# Reviewing a minibinder interface on the major tail protein

The surface that this binder covered on the major tail protein consisted of a short stretch of mostly hydrophobic strand residues and the loops around it. The loops presented prolines, valines and a phenylalanine, interspersed with hydroxyl groups, charged side chains and exposed backbone.

Target sequence: MAKVFNVYKKTGKKVVTEQPSPVTITGLTAETEYAKGYYQVTAIEDGKPESSKVDVPAFTTTATAG

The binder was a helical miniprotein of 83 residues. Its second helix lay across the target's strands, while neighbouring segments reached the loops.

Starting binder sequence: GDEDDDDPELEAIARRIFEANRDQFEDLARSVKGKSRSEIEWLFFAFFAAFAPDPGNREILTAGSKYNKMKRKFKRRFLRLLQ

The two are predicted to dock like this:
């Protein structure tokens, strides 16, 4: 079975549950820069415990709404 | 298919994106240093799942059916930072 991933805010709130790679974080604000580590990702695979958290790299959302 | 694993286009894309983000890979390498190889690779997997969809790195995704090959190319380059 394909691996799946959770994404958490650095505060611990889960914002993505068990998505396959690549992971897309939804509900973000357009044209906003998110610093490295604002979100953290973990991996889940059958037969293994959830991995420790890894910082998501910095990224900037684009504007589709102008 | 598989005979295209050494495709120069895929290698050039991987090299370009890795070098453009070398500081992020070096930071990951520092954070996992000292862990077992299997744990390091597991954490790289988690990192890469969130790294690849970033808009600046989307060429990784346009490789389509070759995504796993791209993942291996990036893992290989990352593991060299641990030497």
């Amino acid at each position: 079975m394909a691996k799946v991933f959770n994404v958490y805010k650095k505060t611990g709130k889960k914002v993505v549950t068990e998505q396959p790679s690549p992971v897309t974080i939804t509900g973000l604000t357009a044209e906003t820069e998110y610093a490295k580590g604002y979100y953290q990702v973990t991996a889940i695979e059958d037969g293994k415990p959830e991995s420790s958290k890894v910082d998501v790299p910095a990224f900037t959302t684009t504007a589709t709404a102008g | 298919g598989d005979e295209d694993d050494d495709d120069p286009e895929l290698e050039a894309i991987a090299r370009r994106i890795f070098e453009a983000n070398r500081d992020q890979f070096e930071d990951l390498a520092r954070s996992v240093k000292g862990k077992s190889r299997s744990e390091i690779e597991w954490l790289f997997f988690a990192f890469f799942a969130a790294f690849a969809p970033d808009p600046g790195n989307r060429e990784i995704l346009t490789a389509g059916s070759k995504y796993n090959k791209m993942k291996r190319k990036f893992k290989r380059r990352f593991l060299r930072l641990l030497q």

Every statement about binding here rests on the assessment of predicted structures, so contacts and outcomes alike were computed, not measured. Each round made one mutation in the binder and compared the variant with the current lead, the best design up to that point.

## Helices 1 and 2 against the strands and adjoining loops

Round 1 tested Leu43Tyr in helix 2, where the leucine had rested against the target's Val54. Set against the starting design, the variant was predicted to bind more weakly, and leucine stayed. The complex could not be modelled reliably, so the tyrosine's contacts were unknown. Its rigid ring may have fitted this spot less well than a branched aliphatic side chain.

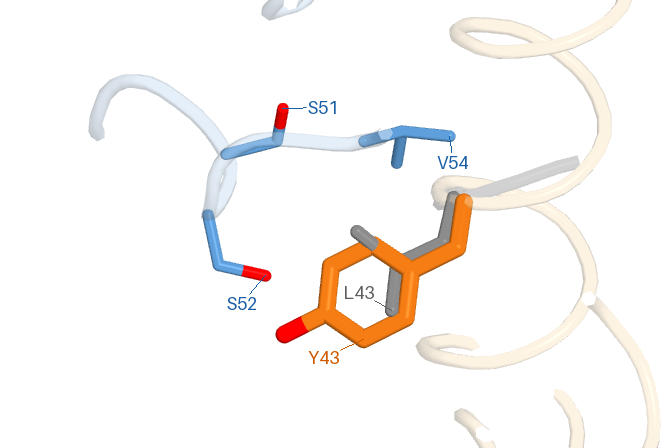
Leu43Tyr is overlaid on the earlier pose, with the old side chain in gray, the new one in orange and target Ser51, Ser52 and Val54 in blue. Dashes in these pictures mark polar contacts in a single prediction; the text follows the consensus of the predictions, so the two can differ.

In round 2, Asp27Leu replaced a helix 1 aspartate that had formed a salt bridge with target Lys36. The modelled interface after this mutation was plausibly far less stable, and aspartate was retained. No dependable binding arrangement emerged. Leucine cannot pair with a positive charge, which made loss of the salt bridge the likely cause.

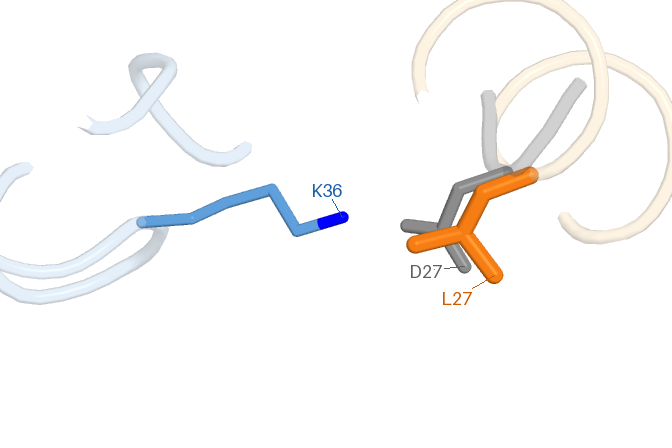
Asp27Leu is superimposed on the earlier pose beside target Lys36.

Round 3 made Ala46Met in helix 2, at an alanine that had sat against the target's strand residues Val41 and Thr42. With methionine there, the binder was expected to hold the target far less avidly, and the mutation was dropped. The variant's placement was uncertain, but a long side chain probably lacked room where a methyl group had been enough to reach the strand.

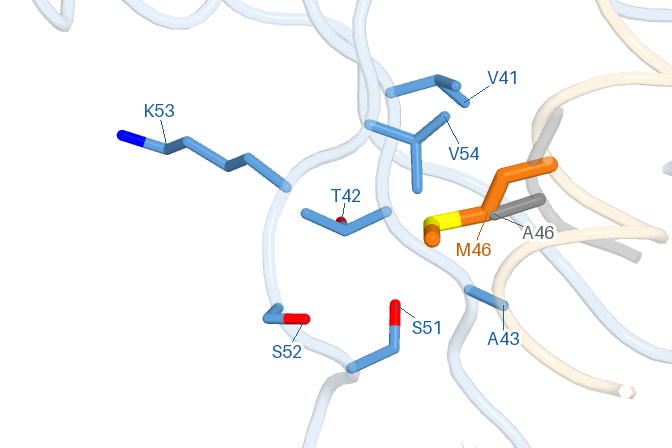
Ala46Met is laid onto the earlier pose among target Val41, Thr42, Ala43, Ser51, Ser52, Lys53 and Val54.

## The target loop around Pro22

Round 4 introduced Pro53Gly at the end of helix 2, where the proline had leaned on target Pro22. In the predictions this variant behaved as a greatly improved binder, and it became the current lead. The glycine only grazed target Pro22 and Val23, while binder Thr62 gained contact with Pro22. Binder Trp42 lost its contacts with target Ile44 and Glu45, and binder Asp54 eased away from target Phe59. Glycine's small size and backbone freedom may have let the helix end more comfortably and the next segment settle against the target.

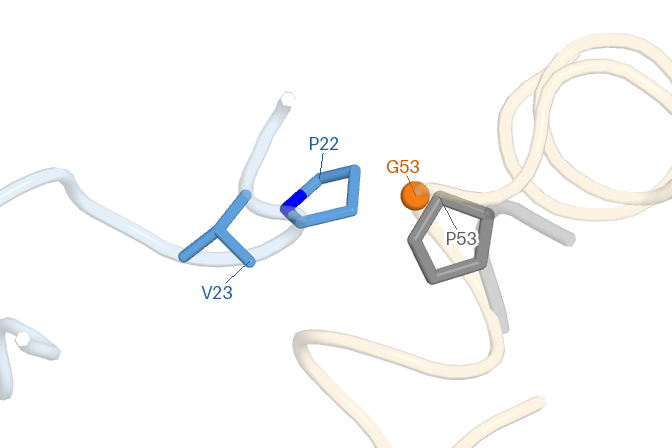
Pro53Gly is shown with target Pro22 and Val23.

Round 5 tried Arg58Gln in helix 3, whose arginine had made a hydrogen bond to target Thr24. When it was introduced into the current lead, predicted binding declined, so arginine remained. Glutamine made only slight contact with that threonine. Although it can also donate hydrogen bonds, it was probably too short to form one across this gap.

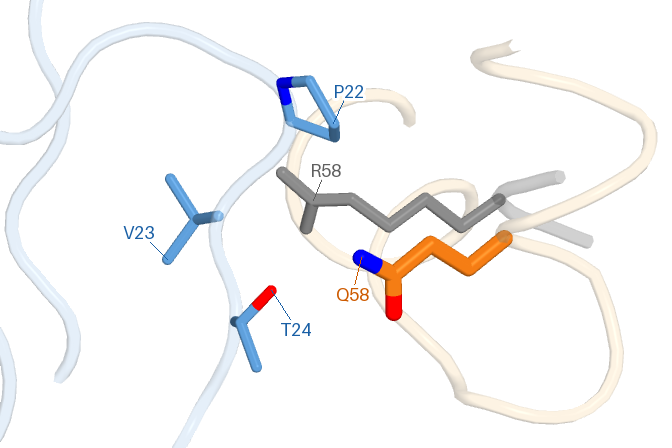
Arg58Gln appears alongside target Pro22, Val23 and Thr24.

## The contact face of helix 2

In round 6, Ala46Lys changed the alanine that, in the current lead, touched target Phe5 as well as Val41 and Thr42. Relative to that lead, computed binding was much weaker, and alanine was kept. The variant had no trustworthy pose. Lysine presumably posed the same problem of length as methionine, with the added cost of bringing a charge into a largely nonpolar site.

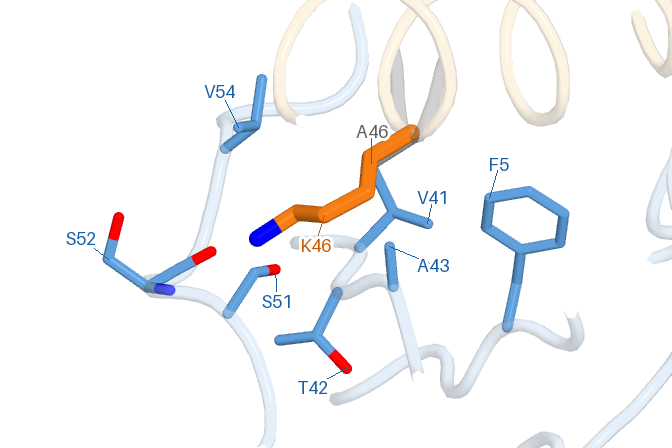
Ala46Lys is overlaid on the earlier pose with target Phe5, Val41, Thr42, Ala43, Ser51, Ser52 and Val54.

Round 7 returned to the leucine beside target Val54 with Leu43Met. The resulting interface was predicted to be less stable, and the current lead stood. Methionine touched target Ser52 as well as Val54, and binder Trp42 regained target Ile44 and Glu45, so the contacts did not explain the decline. Taken with the tyrosine result, it suggested that leucine's compact, branched shape suited the site.

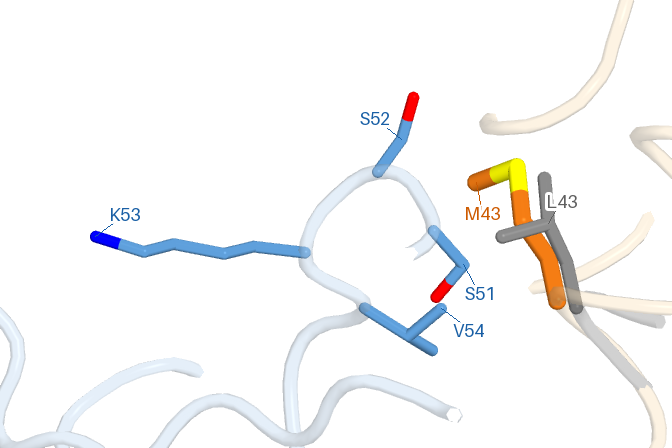
Leu43Met is shown near target Ser51, Ser52, Lys53 and Val54.

Round 8 examined Ala49Met. The alanine had nestled against target Phe5 and Ser21, and its backbone had formed a hydrogen bond with the backbone of target Val23. With this mutation, the models suggested, the binder might well bind far less avidly, and it was not carried forward. No reliable pose was obtained. A bond between backbones requires the chains to approach closely, which a bulky side chain could have prevented.

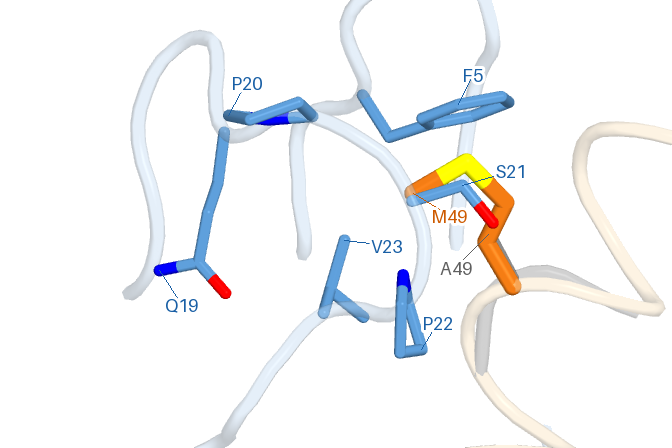
Ala49Met is superimposed on the earlier pose with target Phe5 and the stretch from Gln19 to Val23.

## The rim at target Pro57 and Phe59

Round 9 placed Asp54Gln in the loop after helix 2, where the aspartate had only brushed target Phe59. The variant was modelled as an improved binder and became the current lead, with Gly53 retained. Glutamine lay against the target's Phe59 and formed a hydrogen bond to the backbone of its Pro57. The extra methylene probably supplied reach, and the amide offered a hydrogen bond donor that aspartate lacked.

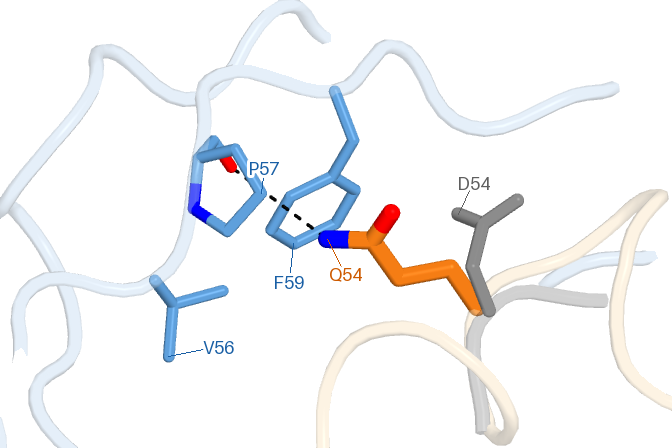
Asp54Gln is shown with target Val56, Pro57 and Phe59.

In round 10, Gln24Asp altered a helix 1 residue that had rested on target Pro57. Once it was added to the current lead, computed binding improved, and it was carried forward with Gly53 and Gln54. Aspartate touched the same proline, so the contacts offered no clear explanation. A more favorable charge distribution was possible, but no new salt bridge appeared.

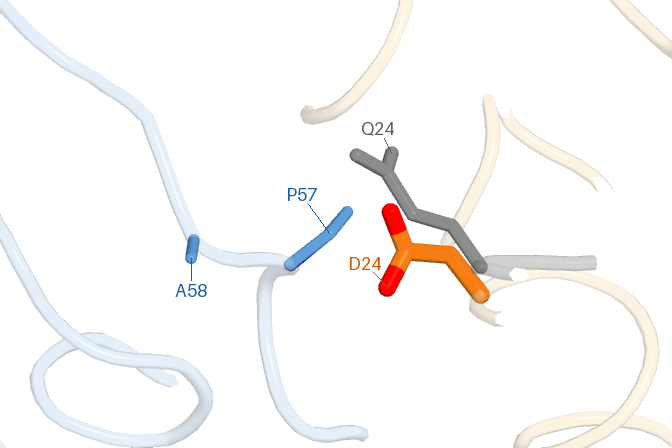
Gln24Asp appears beside target Pro57 and Ala58.

## The turn out of helix 2

Round 11 tested Gly53Val at the glycine that had skimmed target Pro22 and Val23. Compared with the current lead, the variant was much weaker in predicted binding, and glycine stayed. Valine made fuller contact with both target residues, but binder Arg58 lost its contact with target Pro22 and its hydrogen bond to target Thr24. Like proline, valine adds bulk and restricts the backbone, which may have hindered the placement of helix 3.

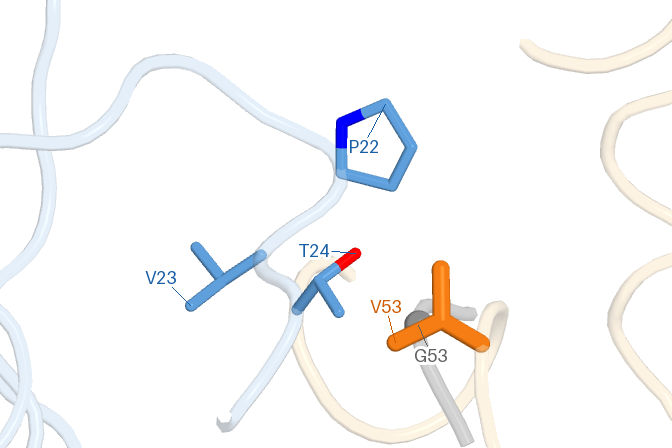
Gly53Val is shown against target Pro22, Val23 and Thr24.

Round 12 made Pro55Val in the binder loop, where proline had lightly touched target Phe59 and Thr60. The computed interface afterwards was plausibly less stable, so proline was retained. Valine only grazed target Phe59. Binder Gln54 and Leu61 gained contacts with target Ile25 and Pro22, respectively, but Gln54 lost its hydrogen bond to target Pro57, and binder Arg58 lost its packing with target Pro22 and its bond to Thr24. Proline's rigidity may have held these neighbours in position.

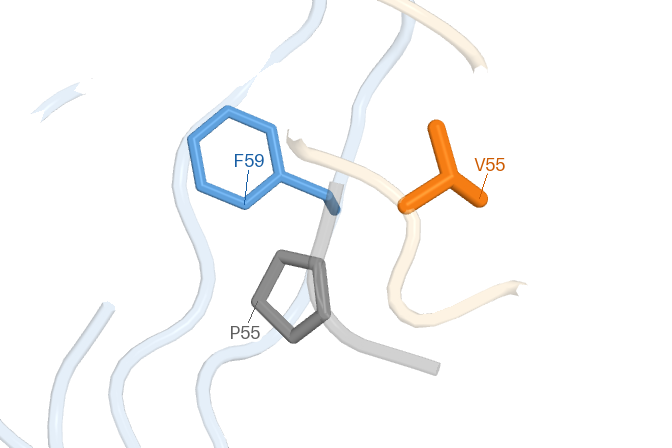
Pro55Val is shown near target Phe59, with the old binder laid onto the new pose.

## The central strands and the helix 3 flank

In round 13, Ala46Ile put a branched side chain in place of the methyl group facing target Phe5, Val41 and Thr42. With isoleucine, the binder was expected to bind far less avidly, and the current lead was unchanged. Isoleucine kept those contacts and added target Ala43 and Val54, while binder Trp42 reached target Lys3. However, binder Ala49, Ala50 and Arg58 lost their packing with target Ser21, Val56 and Pro22, respectively. The larger residue appeared to gain local contact by unseating other parts of the binder.

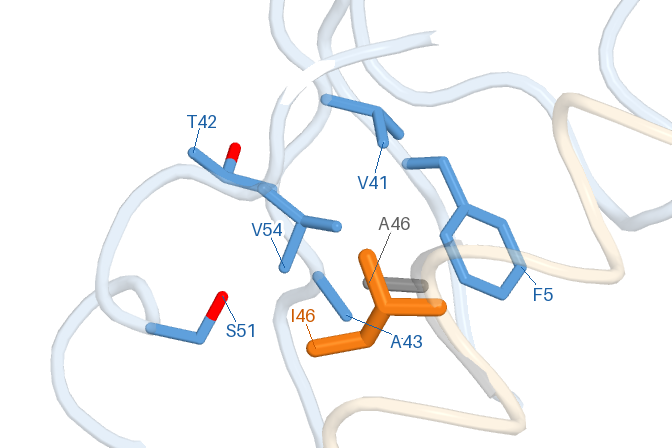
Ala46Ile is shown among target Phe5, Val41, Thr42, Ala43, Ser51 and Val54.

Round 14 tried Arg58Asn. In the current lead, the arginine lay along target Pro22 and formed hydrogen bonds to that residue's backbone and to target Thr24. The variant behaved as a compromised binder in the predictions and was set aside. Asparagine made no consistent contact with the target, and binder Leu61 replaced Thr62 against target Pro22. As with glutamine, a shorter, neutral side chain seemed unable to do the arginine's work.

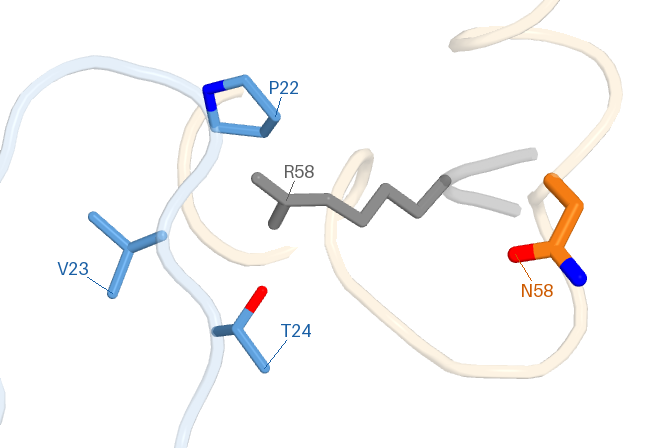
Arg58Asn appears with target Pro22, Val23 and Thr24.

Round 15 examined Thr62Leu at a helix 3 threonine that had touched target Pro22. When it entered the current lead, predicted binding held about steady, and threonine was kept. Leucine met the same proline, although binder Arg58 no longer lay against it. Either side chain apparently served, and any benefit from a more hydrophobic residue may have been offset by that loss.

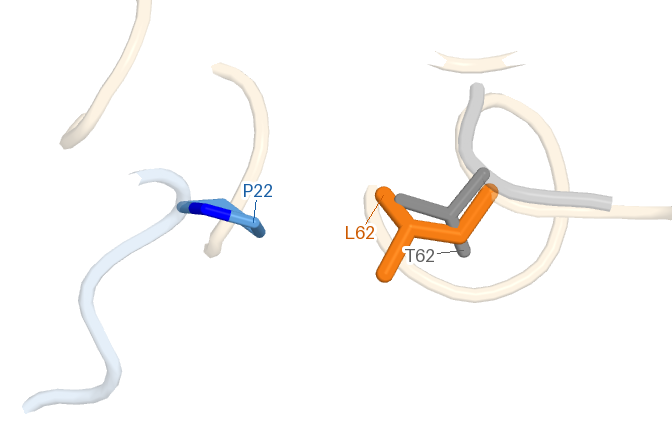
Thr62Leu is shown next to target Pro22.

## Helix 2 over target Val41

In round 16, Ala46Leu again replaced the alanine seated on target Phe5, Val41 and Thr42. Against the current lead, modelled binding was much weaker, and alanine remained. The variant could not be placed with confidence. Leucine is hydrophobic and favors helices, so excess size was the likeliest explanation.

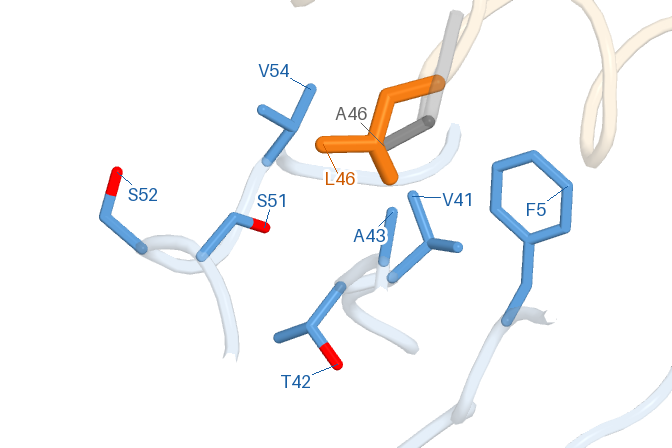
Ala46Leu is overlaid on the earlier pose with target Phe5, Val41, Thr42, Ala43, Ser51, Ser52 and Val54.

Round 17 tested Ala46Asn, a polar replacement for the same alanine on the target's strands. The interface was predicted to be far less stable after this mutation, which was not adopted. Asparagine retained only the contact with target Phe5, while binder Asp27 and Arg58 lost their packing with target Lys36 and Pro22, respectively. Even this modest side chain seemed too large, and burying its amide may have added to the cost.

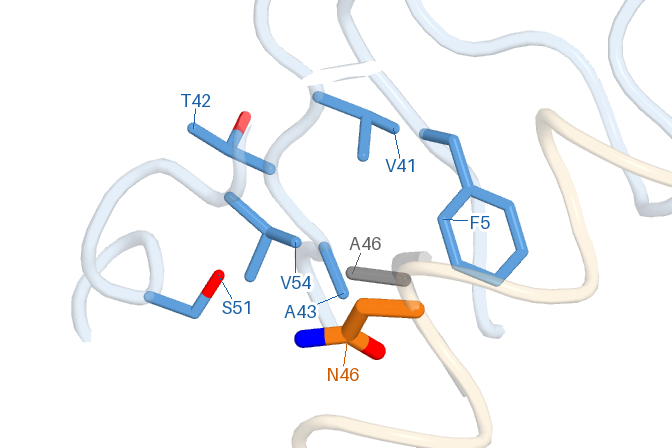
Ala46Asn is shown with target Phe5, Val41, Thr42, Ala43, Ser51 and Val54.

Round 18 made Ala50Tyr one helical turn further along, where alanine had fitted against target Val41 and Val56. With tyrosine, the binder was predicted to engage the target much less avidly, and alanine stayed. The ring kept those contacts and also reached target Ile25 and Pro57. Binder Gln54, however, lost its hydrogen bond to target Pro57 and its contact with Phe59, and binder Asp27 no longer lay against target Lys36. The added bulk probably displaced interactions worth more than those it made.

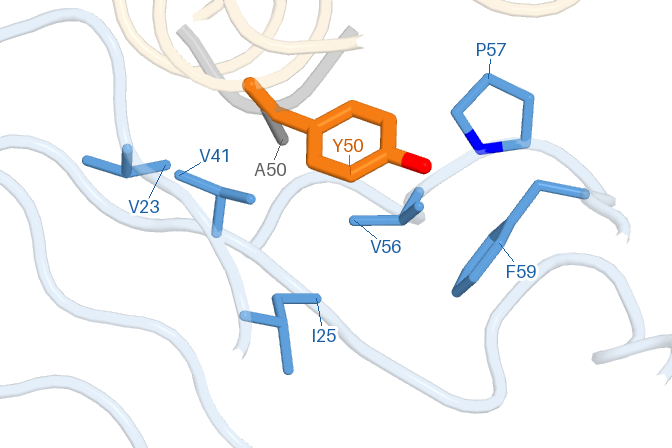
Ala50Tyr appears among target Val23, Ile25, Val41, Val56, Pro57 and Phe59.

## The interface as a whole

The best design of the series was the lead from round 10, which carried Gln24Asp, Pro53Gly and Asp54Gln. It ranked far above the starting design in predicted binding, and its interface was modelled with confidence.

Final binder sequence: GDEDDDDPELEAIARRIFEANRDDFEDLARSVKGKSRSEIEWLFFAFFAAFAGQPGNREILTAGSKYNKMKRKFKRRFLRLLQ

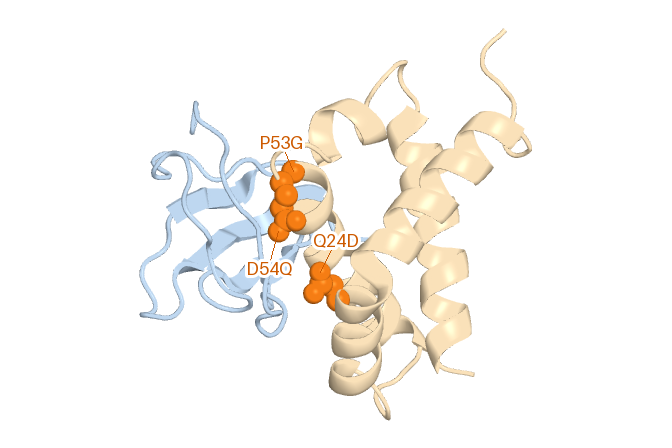
The whole final complex is shown with the target in pale blue, the binder in pale orange and the changes Gln24Asp, Pro53Gly and Asp54Gln as orange spheres.

The predictions favored a helix lying very close to the target, with alanines at binder positions 46, 49 and 50 covering target Phe5, Ser21, Val41, Thr42 and Val56, and a backbone hydrogen bond from Ala49 to target Val23. Larger hydrophobic residues sat beside this patch. Binder Leu43 was preferred to methionine or tyrosine against target Val54. Binder Trp42 covered target Ala43 and Ser51, and binder Phe47 covered target Val54 and Pro57, although neither was varied.

Around that centre, the models favored polar side chains with suitable charge and reach: binder Asp27 for target Lys36, Gln54 for the target's Pro57 backbone and Phe59, and Arg58 for the target's Pro22 and Thr24. Binder Tyr67, also unvaried, formed a hydrogen bond to target Ser21. Aspartate was preferred to glutamine at binder position 24, and position 62 accepted threonine or leucine. The turn out of helix 2 fared best with Gly53 and Pro55.

The changes to avoid, on these predictions, were enlarging the binder's central alanines, placing proline or valine at position 53, replacing Asp27 with a nonpolar residue and shortening Arg58. Extra contact at a single position was a poor guide, since the favored design combined small residues at the centre with intact polar interactions around the rim.